Target, a tail assembly chaperone from Caudoviricetes: MSRNIENDHPFTQDEIDYLLSRSGGEAIVKANRRDFPEKTEASKDEGHKESHSAELDPDIVEFVKGLEKGAVDAELEKLEIETQATELKEKKLELAKALQAKRDAE

Starting nanobody (VHH): QVQLQESGGGLVQPGGSLRLSCAASGSISYFSLMGWYRQAPGKQRELVAAISSSRFTLYADSVKGRFTISRDNAKNTVYLQMNSLKPEDTAVYYCTAYDSTTDELYWGQGTQVTVSS

The predicted pose of the binder on its target:
């Protein structure tokens, strides 16, 4: 029974990312934030998705979602972006930020 | 149940032009992203061009100024106008379509483009 995530601990960033990728997961994350409000550097209060996704152009975010992993990696390499991220969703977030910055500078 | 049908590939001389088309069929009305990848023998598949439903575009540097991507959202069809073709553009070209509601990326079977004297 993989990916059964119980609301009995402050969620990690990986758990938050998983839940936010699914229908209805936002409500579960919100409940976890309510129940564990004062902690968790690795979870909700410092979540990249809440902070960064709200400021990105949705068209660019949706654009990078549709790219194959190899294309995401190639674009990050072409833009000389070094990332510690190993998961595709995090790489796509970094690429979306970079594409938006490039468009804004042009 | 989404199927992508590509057309327009073939053999062309250097400096020539081809227009690729790709129509998506199935129960889905929209794709948030459509695009073209290519793979030459012995090389990794690479993105050539992609276009969002709002018409934001990205091109590989090697094709900028020569290739133009466009789409007809009502027909779920993406096009690639390829001008000033070079031998290094020789590859199998694959159409893609991305459904953001299911997080599914669909691939066509590929169409061969050969640029040779």
């Amino acid at each position: 029974m993989s990916r059964n995530i119980e609301n009995d601990h402050p969620f990690t960033q990986d758990e938050i990312d998983y839940l936010l990728s699914r229908s209805g997961g936002e409500a579960i994350v919100k409940a976890n934030r309510r129940d564990f409000p004062e902690k968790t550097e690795a979870s909700k209060d410092e979540g990249h998705k809440e902070s960064h996704s709200a400021e990105l152009d949705p068209d660019i975010v949706e654009f990078v979602k549709g790219l194959e992993k190899g294309a995401v990696d190639a674009e990050l390499e072409k833009l000389e972006i070094e990332t510690q991220a190993t998961e595709l969703k995090e790489k796509k977030l970094e690429l979306a930020k970079a594409l938006q910055a490039k468009r804004d500078a042009e | 149940q989404v199927q992508l049908q590509e057309s327009g590939g073939g053999l062309v001389q250097p400096g020539g032009s081809l227009r690729l088309s790709c129509a998506a069929s199935g129960s889905i009305s929209y794709f948030s992203l459509m695009g073209w990848y290519r793979q030459a023998p012995g090389k990794q598949r690479e993105l050539v061009a992609a276009i969002s439903s709002s018409r934001f575009t990205l091109y590989a540097d090697s094709v900028k100024g020569r290739f133009t991507i466009s789409r007809d959202n009502a027909k779920n069809t993406v096009y690639l106008q390829m001008n000033s073709l070079k031998p290094e553009d020789t590859a199998v070209y694959y159409c893609t379509a991305y459904d953001s509601t299911t997080d599914e990326l669909y691939w066509g079977q590929g169409t061969q483009v050969t640029v040779s004297s």

The site was largely helical, and numbering here runs sequentially along each chain rather than by an antibody scheme. The target's Phe63 sat among the binder's Leu33 in CDR1 and Ala50, Phe56 and Leu58 in CDR2. Nearby, the target's Asp59 and Glu62 took hydrogen bonds from the binder's Ser54 and Ser100, respectively. The framework contributed too: Tyr37, Arg45 and Trp107 gathered around the target's loop residue Glu68, and Asp61 formed a salt bridge with the target's Lys78. All structures and binding outcomes here were predicted in silico, not measured.

Round 1 tried S53R+S54R+T102Y. In CDR2, Ser54 hydrogen-bonded to the target's Asp59, while neither Ser53 nor CDR3's Thr102 had a steady contact. Were the binder to take on all three, the predicted result would be better binding, so this became the incumbent. Arg54 lay against Asp59, Arg53 grazed it, and Tyr102 brushed the target's Lys30. Positive charge beside an aspartate may have helped, although no salt bridge appeared and the round could not separate the edits.

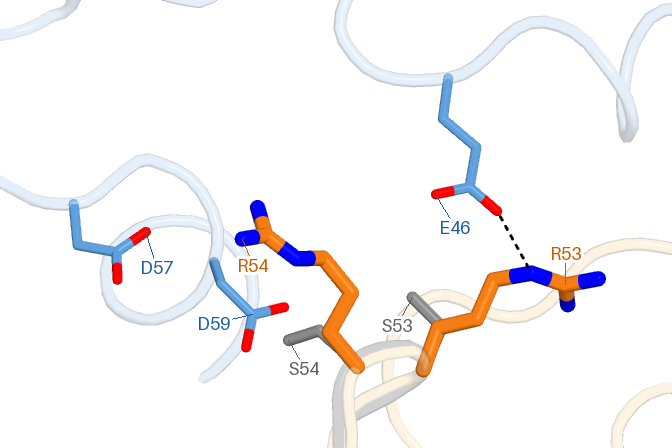
S53R and S54R near the target's Glu46, Asp57 and Asp59, with old side chains gray, new ones orange and target residues blue. In every panel, a dashed line is a polar contact in that particular model; a bond that most other predictions lack is treated as absent in the text.

Round 2 made Y102F, removing the hydroxyl from the tyrosine that brushed the target's Lys30. The prediction for this entry was a large regression from the incumbent. Phe102 found no steady partner and the binder shifted. Its Ser32 gained a hydrogen bond to the target's Glu62, but its Phe56 left the target's Leu99 and Arg103. So slight an original contact hardly explained so large a drop.

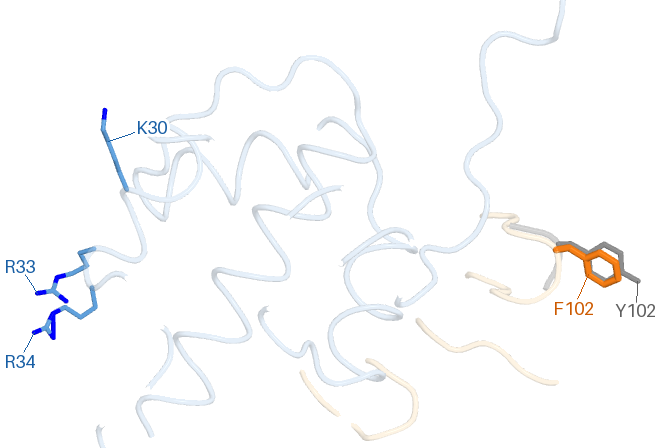
Y102F with the target's Lys30, Arg33 and Arg34.

Round 3 tried Y102T, swapping the same lightly engaged tyrosine back to threonine. The computed outcome was no real change in binding, and Tyr102 stayed. Thr102 had no steady contact, and in a shifted pose the binder's Leu33 reached the target's Leu67. This suggested that the arginines had supplied the first gain, and perhaps that position 102 preferred a polar group to a bare ring.

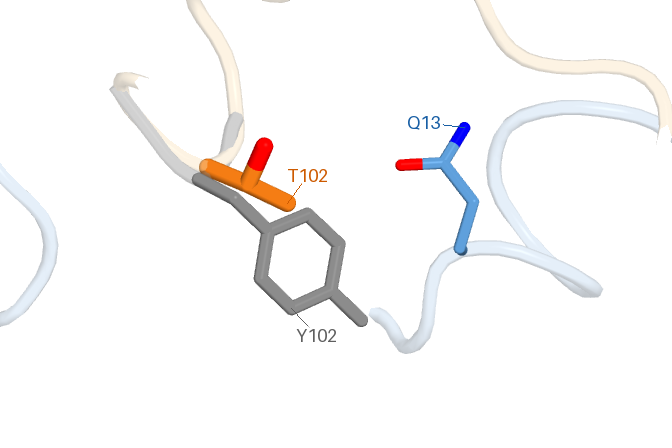
Y102T with the target's Gln13.

Round 4 brought S100K to CDR3, where the serine hydrogen-bonded to the target's Glu62. By the prediction, S100K probably impaired binding. The binder moved, and Lys100 rested against Glu62 with neither a hydrogen bond nor a salt bridge. Opposite charge was apparently no substitute for a short, well-placed hydroxyl.

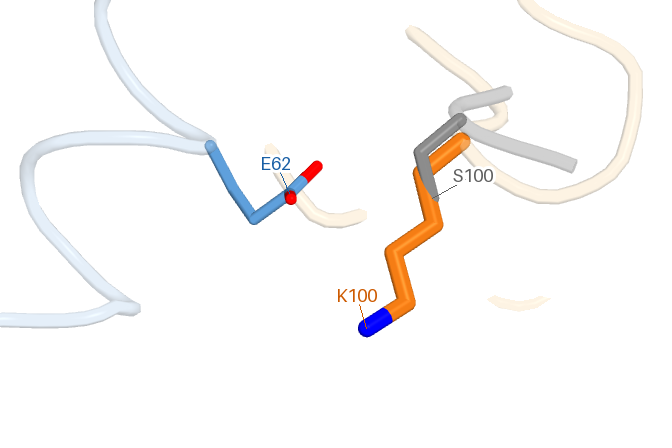
S100K with the target's Glu62.

Round 5 tested F56M in CDR2, whose phenylalanine lay against the target's Ile60, Phe63, Leu99 and Arg103. Carrying F56M, the binder was expected to bind like the incumbent, which kept its place. Met56 held only Ile60 and Phe63. As the pose adjusted, the binder's Ser52 traded its hydrogen bond to the target's Asp59 for contact with Phe63. A flexible hydrophobic side chain seemed sufficient, with Leu99 and Arg103 the more dispensable partners.

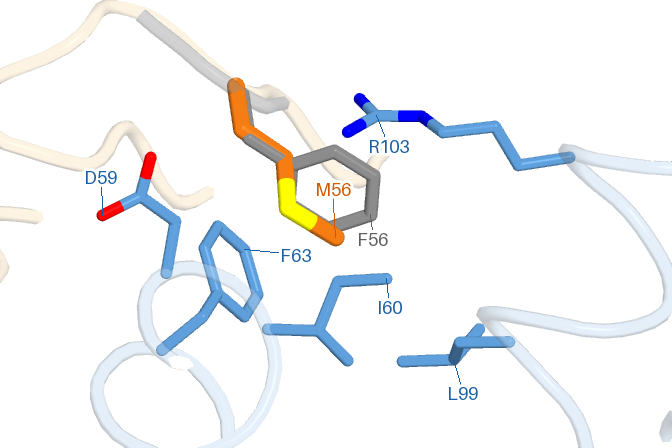
F56M with the target's Asp59, Ile60, Phe63, Leu99 and Arg103.

Round 6 combined Y59A+Y98R+T101S. In CDR2, Tyr59 grazed the target's Lys78. In CDR3, Tyr98 covered the target's Lys65 and Gly66, and Thr101 just reached its Arg33. This variant was modelled as a far worse binder than the incumbent, and no reliable pose emerged. Replacing a ring with a positive charge beside Lys65 was a plausible cause, but any of the edits could have contributed.

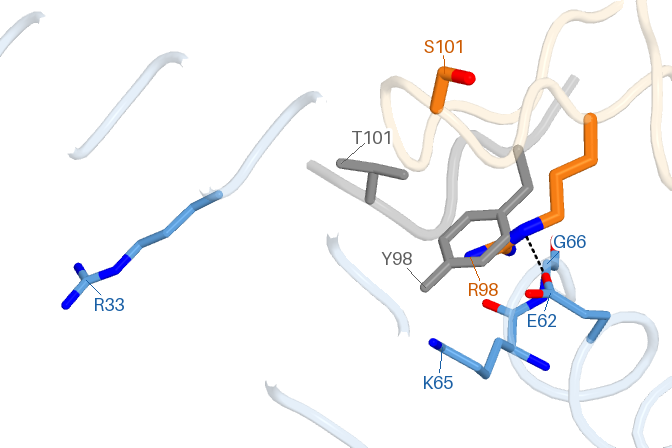
Y98R and T101S with the target's Arg33, Glu62, Lys65 and Gly66.

Round 7 made S100Y, again replacing the serine that hydrogen-bonded to the target's Glu62. With that edit, the predicted result was a loss of binding. In a shifted pose, Tyr100 leaned on the target's Glu62 and Lys65 without making the bond. As with lysine, the longer side chain probably could not put its donor where serine had.

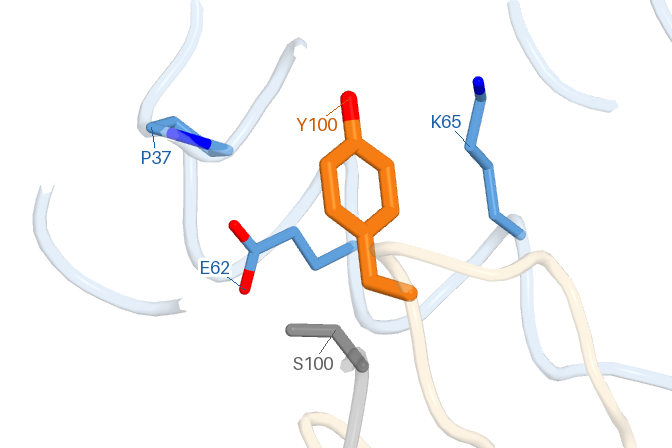
S100Y with the target's Pro37, Glu62 and Lys65.

Round 8 tried S27K+S52W+S100N. Ser27 in CDR1 had no steady contact, while Ser52 and Ser100 hydrogen-bonded to the target's Asp59 and Glu62, respectively. Against the target, this entry was a steep computed step down from the incumbent. The binder could not be placed with confidence. Disturbing both serine bonds, with a bulky indole at one of them, may have been too much, though no edit was isolated.

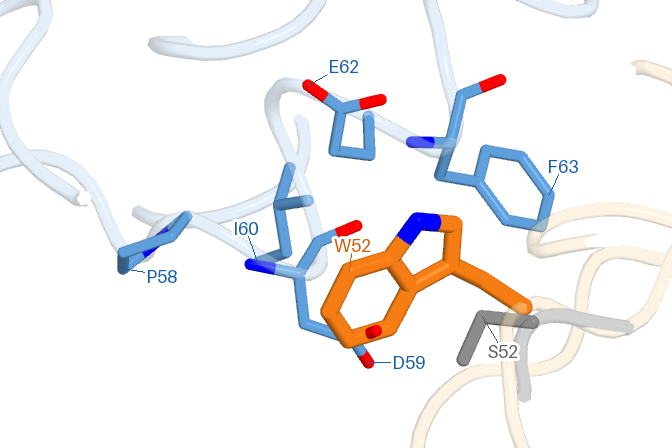
S52W laid onto the incumbent's pose, with the target's Pro58, Asp59, Ile60, Glu62 and Phe63.

Round 9 put S32N into CDR1, where the serine only skimmed the target's Glu62. The predicted outcome was essentially unchanged binding, so the edit was not kept. The pose moved and Asn32 met Glu62 more fully, but it added no hydrogen bond, which may be why the closer contact earned nothing.

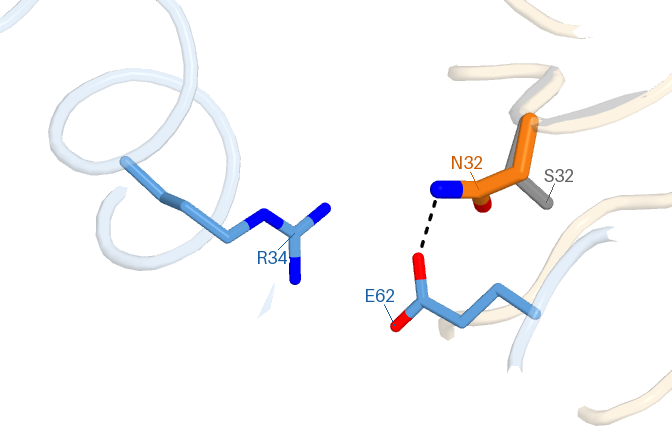
S32N with the target's Arg34 and Glu62.

Round 10 combined S29K+L33R+Y102P. In CDR1, Ser29 had no steady partner and Leu33 sat on the target's Phe63 and Gly66, while CDR3's Tyr102 brushed the target's Lys30. Together they probably impaired binding severely, going by the model. Lys29 and Pro102 made no steady contacts. The binder's new Arg33 touched Phe63, Gly66 and Leu67 and hydrogen-bonded to the Gly66 backbone. However, the pose shifted, pulling the binder's Tyr37 off the target's Glu68 and its Leu47 off Ala71. Those framework losses likely outweighed the additions, whichever edit caused them.

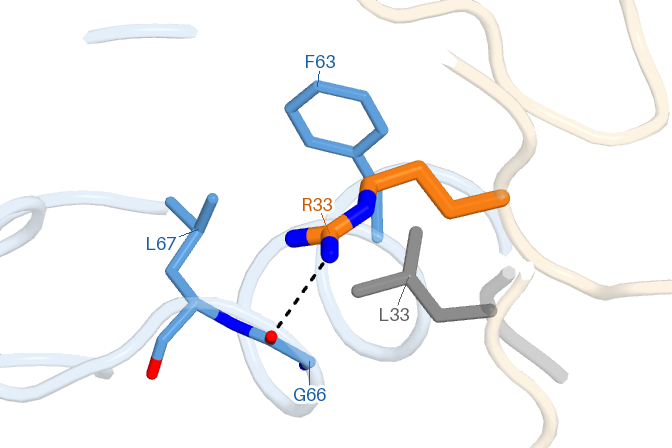
L33R with the target's Phe63, Gly66 and Leu67.

Round 11 tested I51L, at a CDR2 residue in only glancing contact with the target's Phe63. Carrying it, the binder was predicted to bind about as well as the incumbent, and Ile51 stayed. Leu51 made the same faint contact, while the binder's Phe56 lost the target's Arg103. A conservative swap at the margin evidently mattered little.

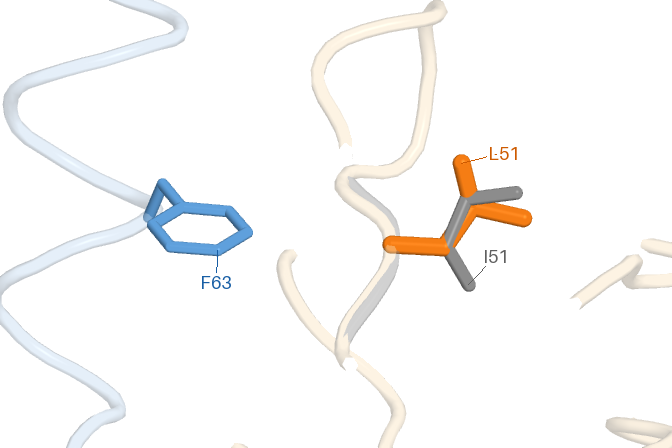
I51L with the target's Phe63.

Round 12 made S52Y, replacing the CDR2 serine that hydrogen-bonded to the target's Asp59. The S52Y variant was a worse binder than the incumbent in the prediction. Tyr52 hydrogen-bonded to both Asp59 and Glu62 and touched Phe63, and the binder's Arg55 gained a salt bridge to Asp59. But the pose shifted, Arg54 left Asp59, and Phe56 lost the target's Leu99 and Arg103. The ring may have forced CDR2 into a poorer fit, though the contacts alone did not explain the decline.

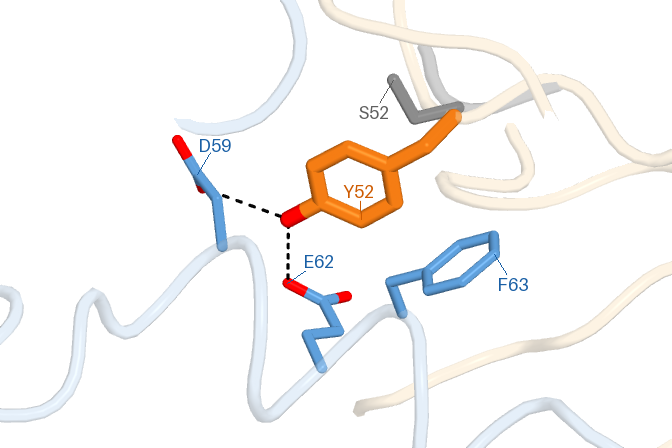
S52Y with the target's Asp59, Glu62 and Phe63.

Round 13 tried S32A+F56S+Y102V. Ser32 and Tyr102 lightly touched the target's Glu62 and Lys30, respectively, while Phe56 spanned its Ile60, Phe63, Leu99 and Arg103. Were the binder to take these on, a large loss of binding would be expected. No trustworthy pose resulted. Serine could hardly cover Ile60 and Phe63 as phenylalanine or methionine had, but position 102 had also lost its hydroxyl, so the cause remained open.

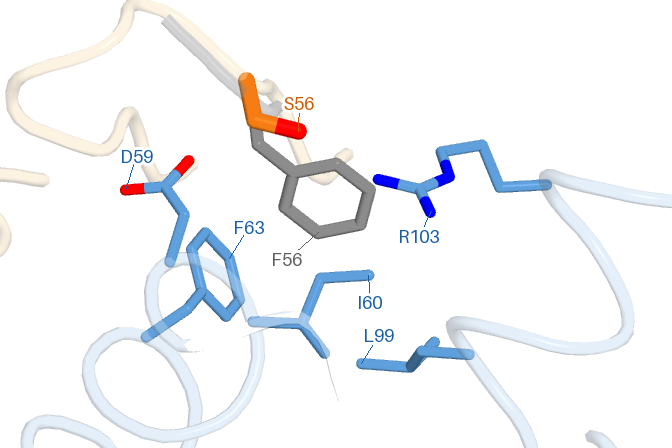
F56S laid onto the incumbent's pose, with the target's Asp59, Ile60, Phe63, Leu99 and Arg103.

Round 14 introduced L58K in CDR2, where the leucine packed against the target's Phe63 and Glu75. This entry fell far below the incumbent in predicted binding, with no dependable pose. Although Glu75 offered a potential charge partner, the position probably needed to stay hydrophobic against Phe63.

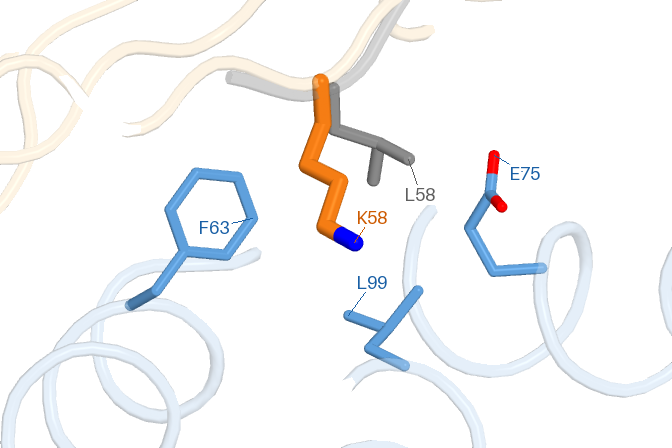
L58K laid onto the incumbent's pose, with the target's Phe63, Glu75 and Leu99.

Round 15 tested L33R alone, replacing the leucine on the target's Phe63 and Gly66. The computed outcome was a large loss of binding, and the model settled on no convincing pose. A long, charged side chain was probably hard to accommodate on this patch, and could have been enough to account for round 10.

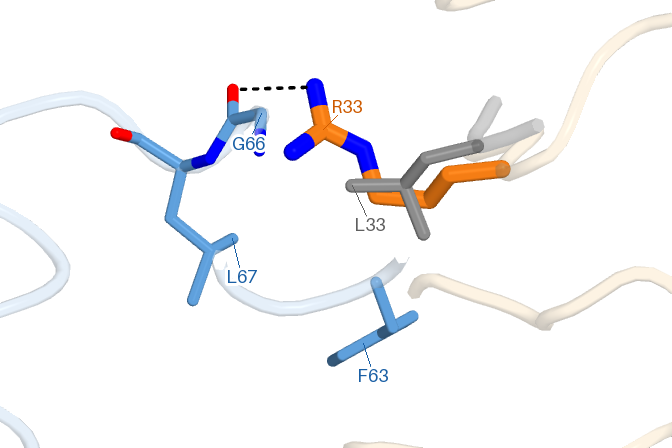
L33R with the target's Phe63, Gly66 and Leu67.

Round 16 combined G26H+S32H+Y98L. Gly26 in CDR1 had no steady contact, Ser32 skimmed the target's Glu62, and Tyr98 covered its Lys65 and Gly66. The prediction was that this set probably weakened binding greatly. His26 found no partner, His32 pressed on Glu62, and Leu98 kept the tyrosine's neighbors. In the shifted pose, the binder's Ser100 lost its hydrogen bond to Glu62. That echoed rounds 4 and 7 and may have been part of the cause, but it could not be pinned on one edit.

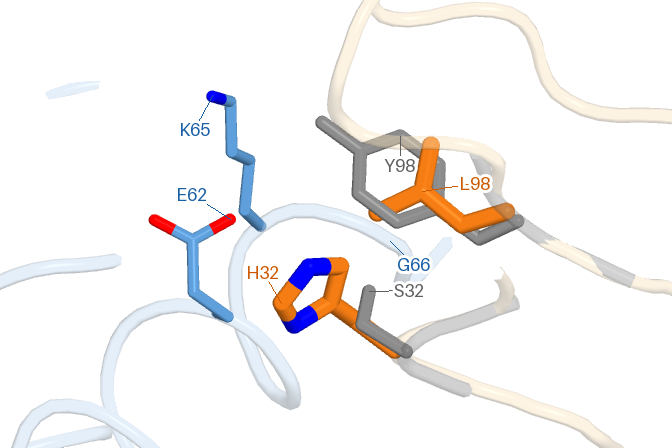
Y98L and S32H with the target's Glu62, Lys65 and Gly66.

Round 17 made L33Q, again at the leucine resting on the target's Phe63 and Gly66. Carrying L33Q, the binder was predicted to bind better than the incumbent, and replaced it. Gln33 kept both contacts and added a hydrogen bond to the Phe63 backbone. With the shift in pose, the binder's Tyr30 settled on the target's Val29 and Arg33, and its Ser32 bonded to the Glu62 backbone. Glutamine likely suited the spot because it offered a donor without arginine's length or charge.

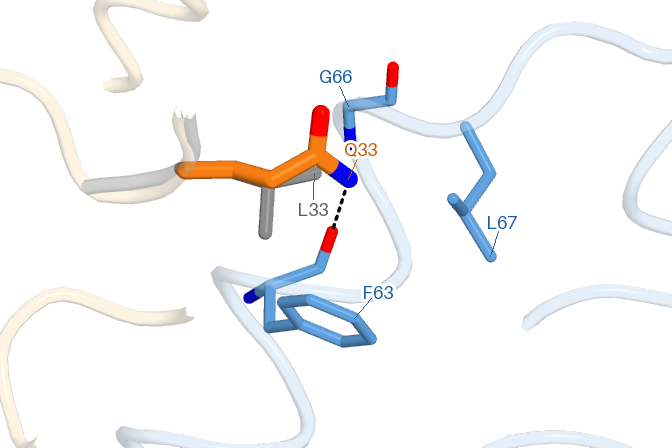
L33Q with the target's Phe63, Gly66 and Leu67.

The best design overall carried L33Q+S53R+S54R+T102Y: QVQLQESGGGLVQPGGSLRLSCAASGSISYFSQMGWYRQAPGKQRELVAAISRRRFTLYADSVKGRFTISRDNAKNTVYLQMNSLKPEDTAVYYCTAYDSTYDELYWGQGTQVTVSS

Its predicted binding was far better than the starting nanobody's, with moderate confidence in the modelled interface.

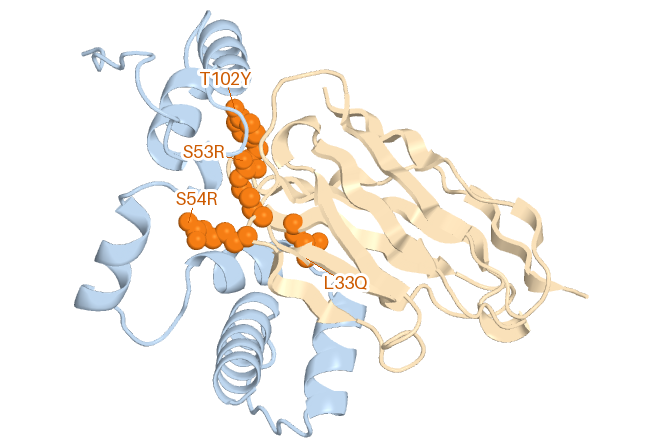
The whole final complex, with the target pale blue, the binder pale orange and side chains that differ from the start as orange spheres.

The predictions favored a binder built around the target's Phe63, with hydrophobic side chains at binder positions 56 (phenylalanine or methionine) and 58 (leucine), and a neutral glutamine at 33 to reach the target's backbone. At the acidic edge, they favored small serines at 52 and 100 for the target's Asp59 and Glu62, and probably the arginine pair at 53 and 54. The final interface also kept the binder's Tyr98 over Lys65 and Gly66, its Tyr37, Arg45 and Trp107 around Glu68, and its Asp61 paired with Lys78, although none of these binder residues was varied alone.

They disfavored arginine at 33, lysine at 58, long or bulky side chains at 52 and 100, and phenylalanine at 102, where tyrosine or threonine served. Extra contacts did not make a design better when they came at the expense of the existing fit.